Editing a minibinder against a Streptomyces lectin domain protein

The target was a ricin B lectin domain-containing protein from Streptomyces.

Target sequence: MGFQDGSYRIRNVDSGLVLQLEGASRVRVGPDGPPAPAAARRWRVSAVHSGGGVFHVVSEDNGRRLDVANASTESGARVQVWRANAFGAQEWLVERHLDDPGVVSLVACISGLPLEADGEGRVRQGEDTDSPSQWWRLEPV

Starting binder: RSRNQEKISFRTPDAEYEIRRLLADGGTAYNIERRDADGTHRLFLFFDRDGRLVGVERVFQPAAR

Backbone model:
């Protein structure tokens, strides 16, 4: 079933932590609660194509889009929020998990690499390792 | 299992290609990458569950100087 446009919490399967904005541009995972403001933990997910599975992911705190820094195609490149632009680093394919339809990968269209979180809560695009750190739940709010 | 791991890679004299099939939200997507002297070209084709093409995304990243 397709994901509807709307507001979501975006939870990492490995840690249970949620994607959140810190400051103007920094994205990390952290607890689903204080000290992060609720708006910094909410993301507006909106389809680029009807039924195509590609979305913009927009912070409800400041309206900026989830963005691969410097429009990098490389593994390990930092993911941030940034103003809307046409560099191609702000489109995310929601790829369904084979065995669990509630779980997805968020694939950066610029690189073909999935969004991942590390043990320090940093968020980046990385080589596909088939690991829960690269798996997410989009939870409607 | 998590992600679909299907891919095909091949080379021509002037480019490298990689085609990856992805289980998109509700359908299937193909990520077609061509790397050549000018840079990296990426084409996503998005198909719905009935096999209809519903979207295309093209990305070009110029080669570093």
């Amino acid at each position: 079933m397709g994901f509807q446009d709307g507001s979501y919490r975006i939870r990492n399967v490995d840690s249970g932590l949620v994607l959140q904005l810190e400051g103007a541009s920094r994205v990390r995972v952290g607890p689903d609660g204080p000290p992060a403001p609720a708006a910094a933990r909410r993301w507006r997910v909106s389809a680029v194509h009807s039924g195509g599975g590609v979305f913009h992911v927009v912070s409800e705190d400041n309206g900026r889009r989830l963005d691969v820094a410097n429009a990098s195609t490389e593994s390990g490149a930092r993911v941030q929020v940034w103003r809307a632009n046409a560099f191609g680093a702000q489109e995310w394919l929601v790829e369904r998990h084979l065995d669990d339809p509630g779980v997805v990968s968020l694939v950066a269209c610029i690189s073909g690499l999935p969004l991942e979180a590390d043990g320090e809560g940093r968020v980046r695009q990385g080589e596909d390792t088939d690991s829960p750190s690269q798996w997410w739940r989009l939870e409607p709010v | 299992r998590s992600r679909n791991q299907e891919k095909i890679s091949f080379r021509t004299p002037d480019a490298e290609y990689e085609i990856r099939r992805l289980l998109a939200d509700g359908g299937t997507a193909y990520n077609i990458e061509r790397r050549d002297a000018d840079g990296t070209h990426r084409l996503f084709l998005f198909f719905d569950r009935d096999g209809r093409l519903v979207g295309v995304e093209r990305v070009f990243q110029p080669a570093a100087r």

Every structure and effect on binding reported here came from computation, not from an experiment.

Round 1 combined R1->N and L22->N. The binder's terminal R1 had formed a salt bridge with target D130, while L22, on strand 2, lay against target L93 and E95. According to the model, the pair likely diminished binding, so the starting design remained the current lead. The variant could not be placed reliably, and neither edit could be blamed alone.

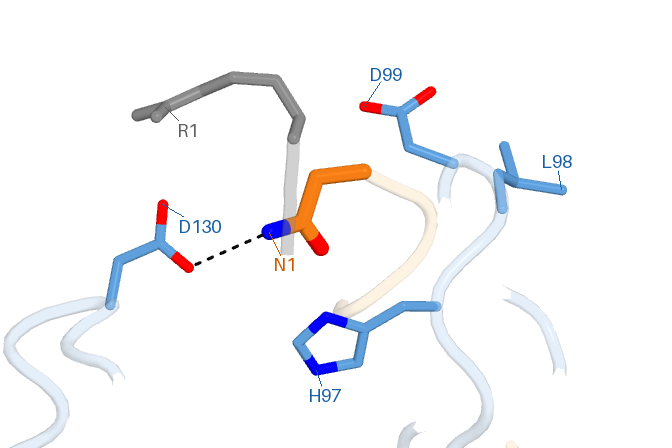
R1->N near target H97, L98, D99 and D130, with the old side chain gray, the new one orange and target residues blue. These views use one predicted model apiece and draw its polar contacts as dashes; the text goes by what most predictions agree on, which may be fewer bonds.

Round 2 evaluated Q61->S on strand 5, where the glutamine had touched and hydrogen-bonded to target T73. This binder was predicted to bind more weakly than the current lead. No dependable pose emerged, but serine may have been too short to reach T73.

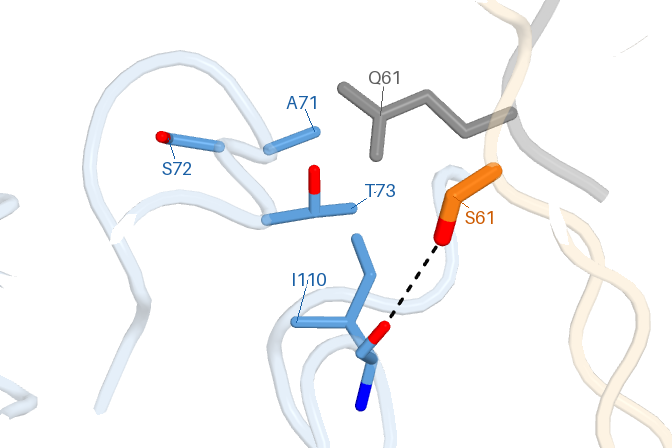
Q61->S near target A71, S72, T73 and I110.

Round 3 paired L22->R, beside target L93 and E95, with E57->L on strand 5, where the glutamate had hydrogen-bonded to target H49. The substitutions enhanced predicted affinity, and both entered the current lead. R22 kept the leucine's neighbors and added contact with target V107, a salt bridge to E95 and a hydrogen bond to the G112 backbone. L57 settled against target C109. Arginine plausibly suited this mixed surface because its stem can cover nonpolar atoms while its tip pairs with an acid, although the two edits were never separated.

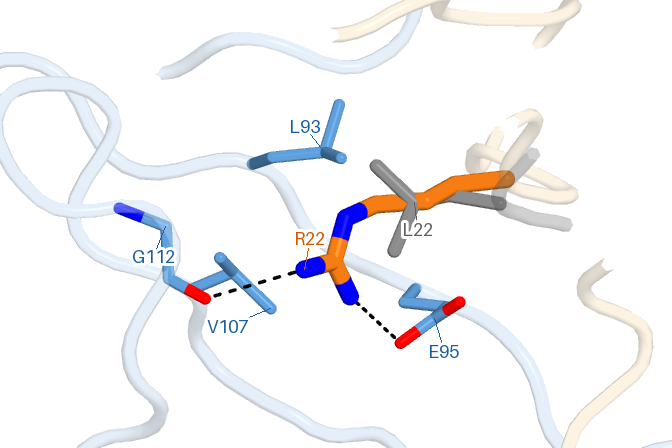
L22->R with target L93, E95, V107 and G112.

Round 4 made V54->I on the binder's strand 5. The valine had rested against target H49 and G51, its backbone hydrogen-bonded to H49. From what the model said, the edit likely diminished binding. Isoleucine kept the hydrogen bond but lost the packing, suggesting that the larger side chain fitted this target loop less well.

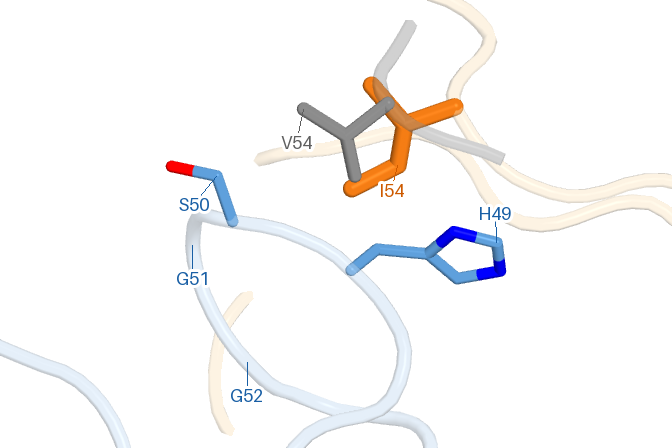
Binder V54->I beside target H49, S50, G51 and G52.

Round 5 evaluated L23->A and V54->L. Binder L23, on strand 2, had touched target R96 and bonded to it backbone to backbone, while the valine sat against target H49 and G51. This binder was expected to bind more weakly than the current lead. Its placement was too uncertain for contacts to explain why.

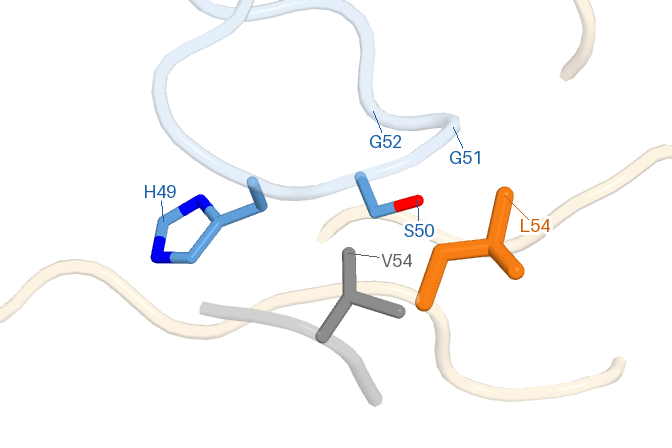
Binder V54->L beside target H49, S50, G51 and G52.

Round 6 introduced D25->K and A29->E. The binder's loop residue D25 had nestled against target G2, F3 and V94, hydrogen-bonding to the F3 backbone, and A29 on strand 3 had touched target L93. The substitutions sharply reduced predicted affinity. There was no trustworthy pose to inspect, but reversing the loop's charge or putting an acid against a leucine could each have been costly.

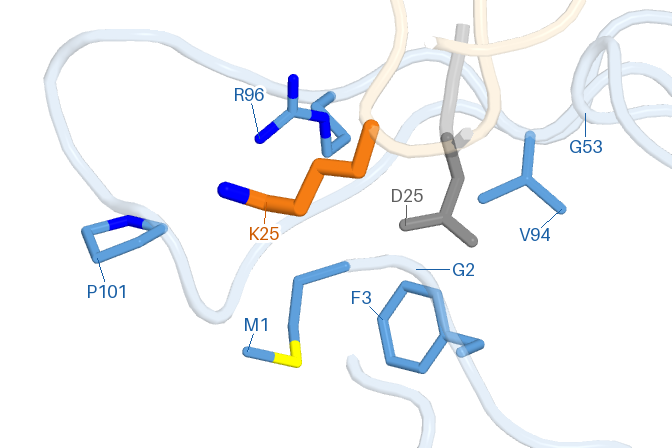
D25->K, with the variant laid onto the earlier design's pose, near target G2, F3, G53, V94 and R96.

Round 7 made G55->F on strand 5, where the glycine had only grazed target H49. By the model's account, the edit likely enhanced binding greatly, and it joined R22 and L57 in the current lead. The new ring lay against target V48, V54 and E91. Glycine has no side chain, so phenylalanine probably filled vacant space and shielded a largely nonpolar patch from water.

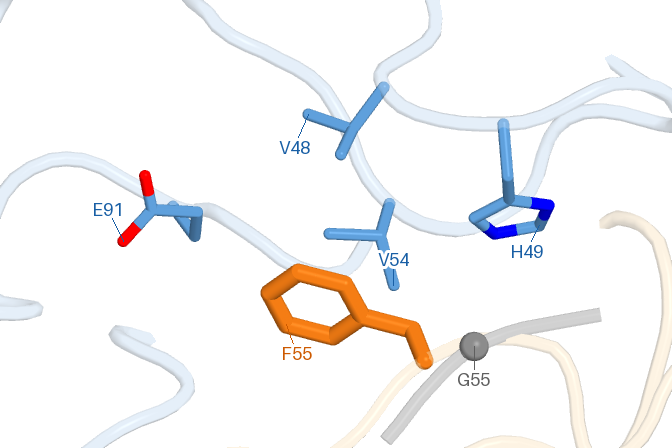
G55->F with target V48, H49, V54 and E91.

Round 8 evaluated N4->D on strand 1, where the asparagine had lightly brushed target E95 and L98. This binder was predicted to bind about as strongly as the current lead, which stayed unchanged. The aspartate remained just as peripheral, probably leaving its charge little influence.

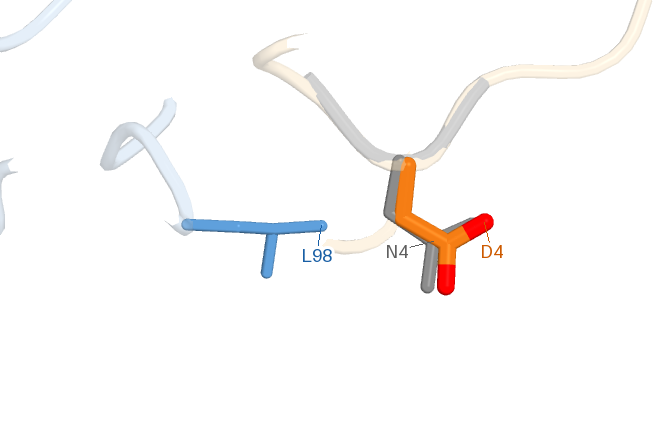
N4->D near target L98.

Round 9 combined the same N4->D with D25->V. In the current lead, D25 touched target G2, F3 and R96, bonded to the F3 backbone and formed a salt bridge with R96. The substitutions were roughly neutral for predicted affinity and were not kept. Valine gave up those polar links but lay against target F3, V94 and R96 and preserved the backbone bonds to G53 and V94. Nonpolar contact may have offset the loss.

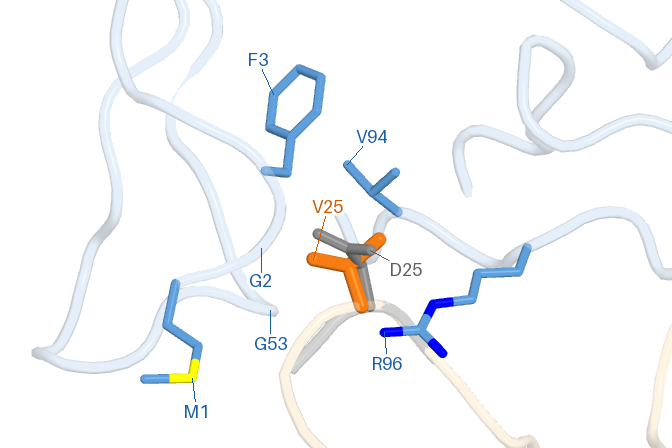
D25->V among target G2, F3, G53, V94 and R96.

Round 10 paired D25->V with T28->I on strand 3, where the threonine had no lasting target contact. The model suggested that the pair likely had little effect on binding, and the current lead stood. V25 again met target F3, V94 and R96, while I28 stayed out of the interface, where extra hydrophobic surface presumably had nothing to cover.

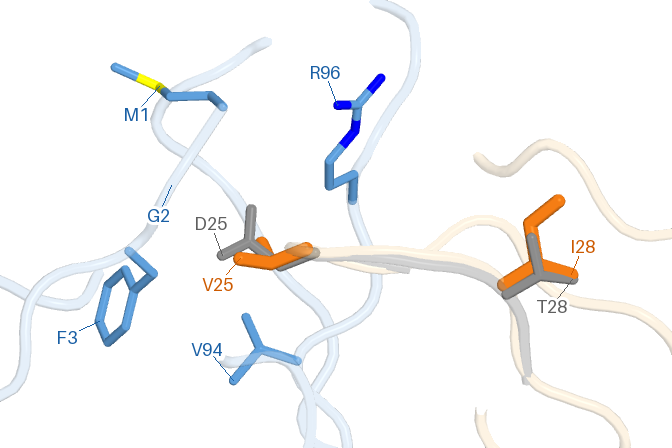
D25->V and T28->I with target M1, G2, F3, V94 and R96.

Round 11 evaluated R1->E, at a residue that by then only skimmed target D130. This binder was expected to bind about as strongly as the current lead and was set aside. The glutamate sat near the likewise negative D130, but an exposed, mobile chain end can probably tolerate such repulsion.

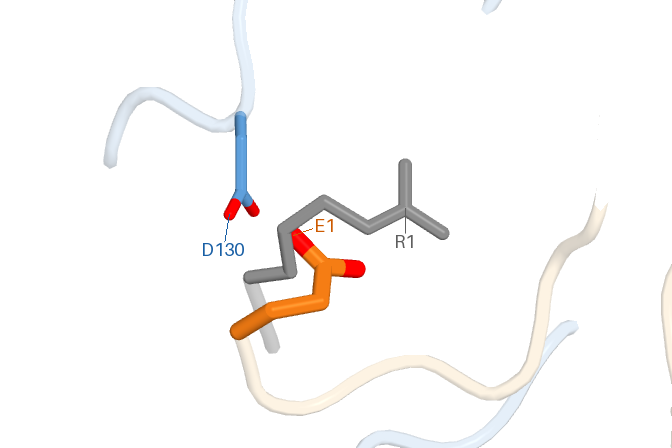
R1->E near target D130.

Round 12 made N31->Y on strand 3, where the asparagine had hydrogen-bonded to the backbone of target C109. The substitution reduced modelled affinity. Tyrosine bonded to the target's A108 backbone and touched C109, S111 and G112, but binder R3 lost its salt bridges to target E95 and D130. Accommodating the ring may have cost more elsewhere than it gained locally.

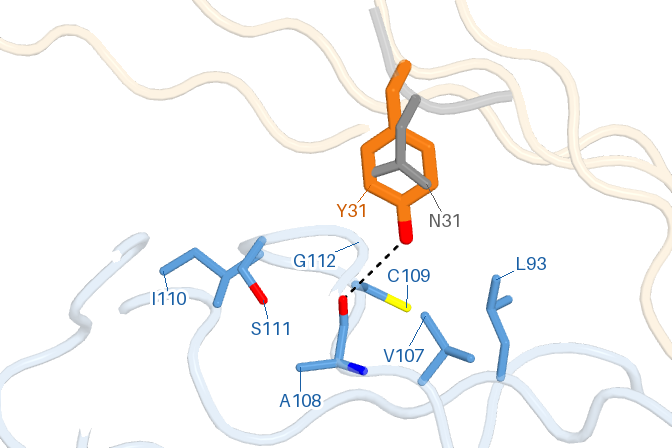
N31->Y near target A108, C109, S111 and G112.

Round 13 combined R1->L and R3->P. Binder R1 was marginal, whereas R3 had formed salt bridges with target E95, D128 and D130 and a hydrogen bond with S105. According to the model, the pair likely diminished binding. L1 found no stable partner, P3 touched only target L98, and binder S2 lost hydrogen bonds to target L98 and D130. Removing a positive charge from the acidic cluster was a plausible cause, as was proline's constraint on the backbone.

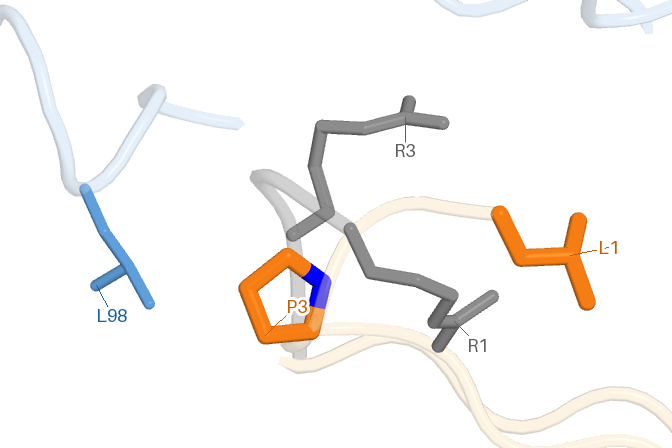
R3->P and R1->L near target L98, with the old binder laid onto the new pose.

Round 14 evaluated A24->Y and A29->I, on strands 2 and 3, where both alanines had rested on target L93. This binder was predicted to bind far more weakly than the current lead. Both new residues still touched L93, and Y24 also reached target H49, G53 and V54, but the pose shifted and binder S2 and R3 lost contacts. The space around L93 seemed too tight for the combined bulk.

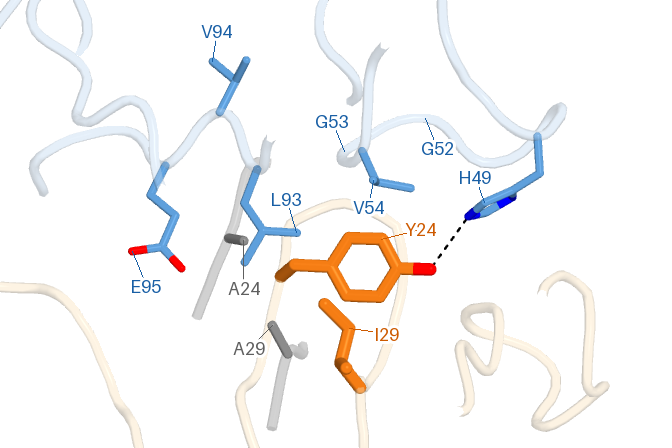
A24->Y and A29->I with target H49, G53, V54 and L93.

Round 15 paired F44->H with V54->L. The binder's F44, on strand 4, had covered target V54 and C109, while its own V54 touched target H49. The substitutions greatly reduced computed affinity. H44 retained only target C109, and L54 stayed against H49, which binder F46 no longer touched. A polar ring probably suited the nonpolar patch poorly, though the leucine may have contributed.

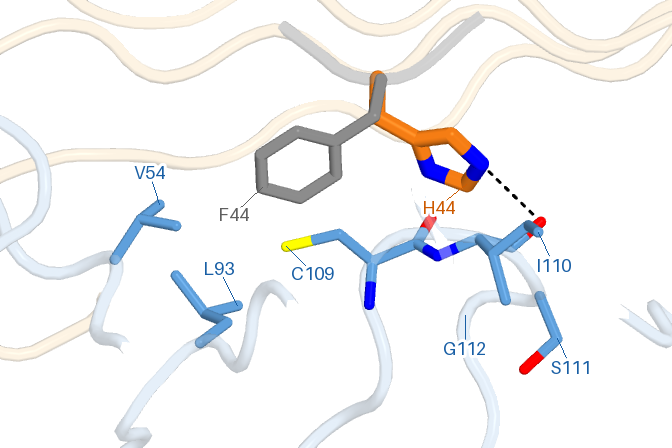
F44->H near target V54, L93, C109 and I110.

Round 16 made F55->W, where the phenylalanine had lain against target V48, V54 and E91. From what the model said, the edit likely left binding about the same, so F55 stayed. Tryptophan met the same residues, suggesting that the smaller ring already covered the useful surface.

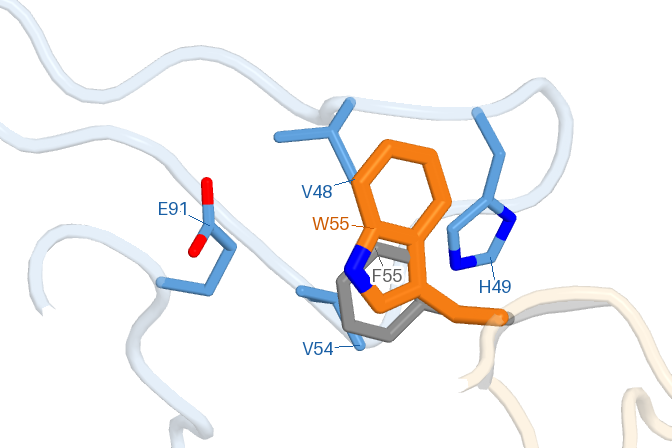
F55->W with target V48, H49, V54 and E91.

Round 17 evaluated F44->L, replacing the ring that spanned target V54 and C109. This binder was expected to bind more weakly than the current lead. Like histidine, leucine kept target C109 but lost target V54, so the position apparently needed phenylalanine's reach as well as nonpolar character.

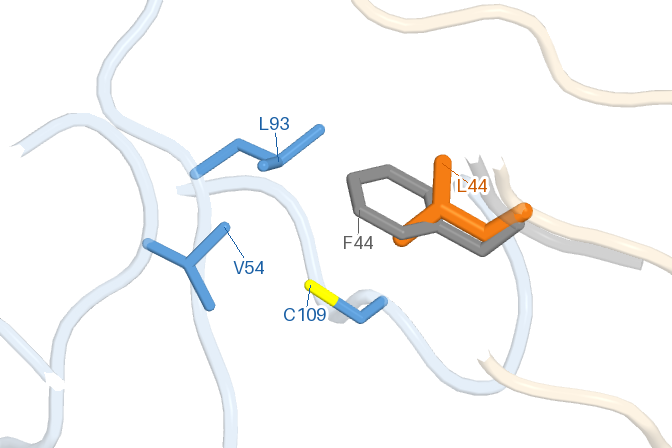
F44->L with target V54, L93 and C109.

Round 18 combined R3->E and L57->M. Binder R3 had paired with target E95, D128 and D130, and L57 had touched target G88, C109 and I110. The substitutions sharply reduced predicted affinity. Methionine kept the leucine's partners, whereas E3 held no lasting contact and binder Q5 let go of target E95. Repulsion from the acidic cluster was the likelier cause, although R3->E was not tested alone.

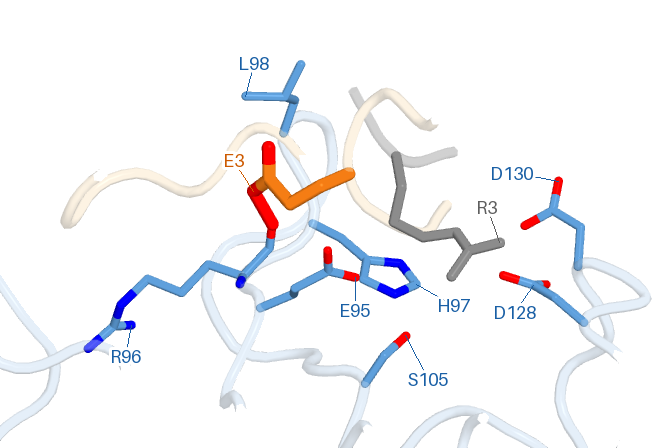
R3->E near target E95, H97, S105, D128 and D130.

The best design carried L22->R, G55->F and E57->L, and was predicted to bind far more strongly than the start, with a confidently modelled interface.

Final binder: RSRNQEKISFRTPDAEYEIRRRLADGGTAYNIERRDADGTHRLFLFFDRDGRLVFVLRVFQPAAR

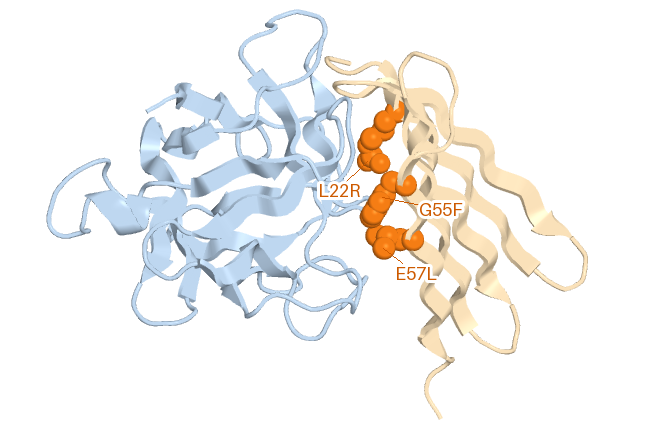
The whole final complex, with the target pale blue, the binder pale orange and side chains that differ from the start as orange spheres.

Overall, the predictions favored a binder that covered the target's nonpolar surface and brought positive charge to its acids. The clearest gain came from an aromatic ring at binder position 55, against target V48, V54 and E91, where phenylalanine and tryptophan served similarly. Binder F44, F46, L57 and V59 extended that cover over target V54, L93, C109 and I110, with phenylalanine preferred at 44. Arginines at binder positions 3 and 22 engaged the target's E95, D128 and D130 cluster, and glutamine at 61 reached target T73.

The predictions also favored keeping valine at binder position 54, asparagine at 31 and, judging from paired edits, alanines at 24 and 29. Position 25 accepted aspartate or valine, while 1, 4 and 28 tolerated some change. The things to avoid appeared to be acid or proline at position 3, shorter side chains at 44 or 61, and added bulk where the fit was already close, even when it created new local contacts.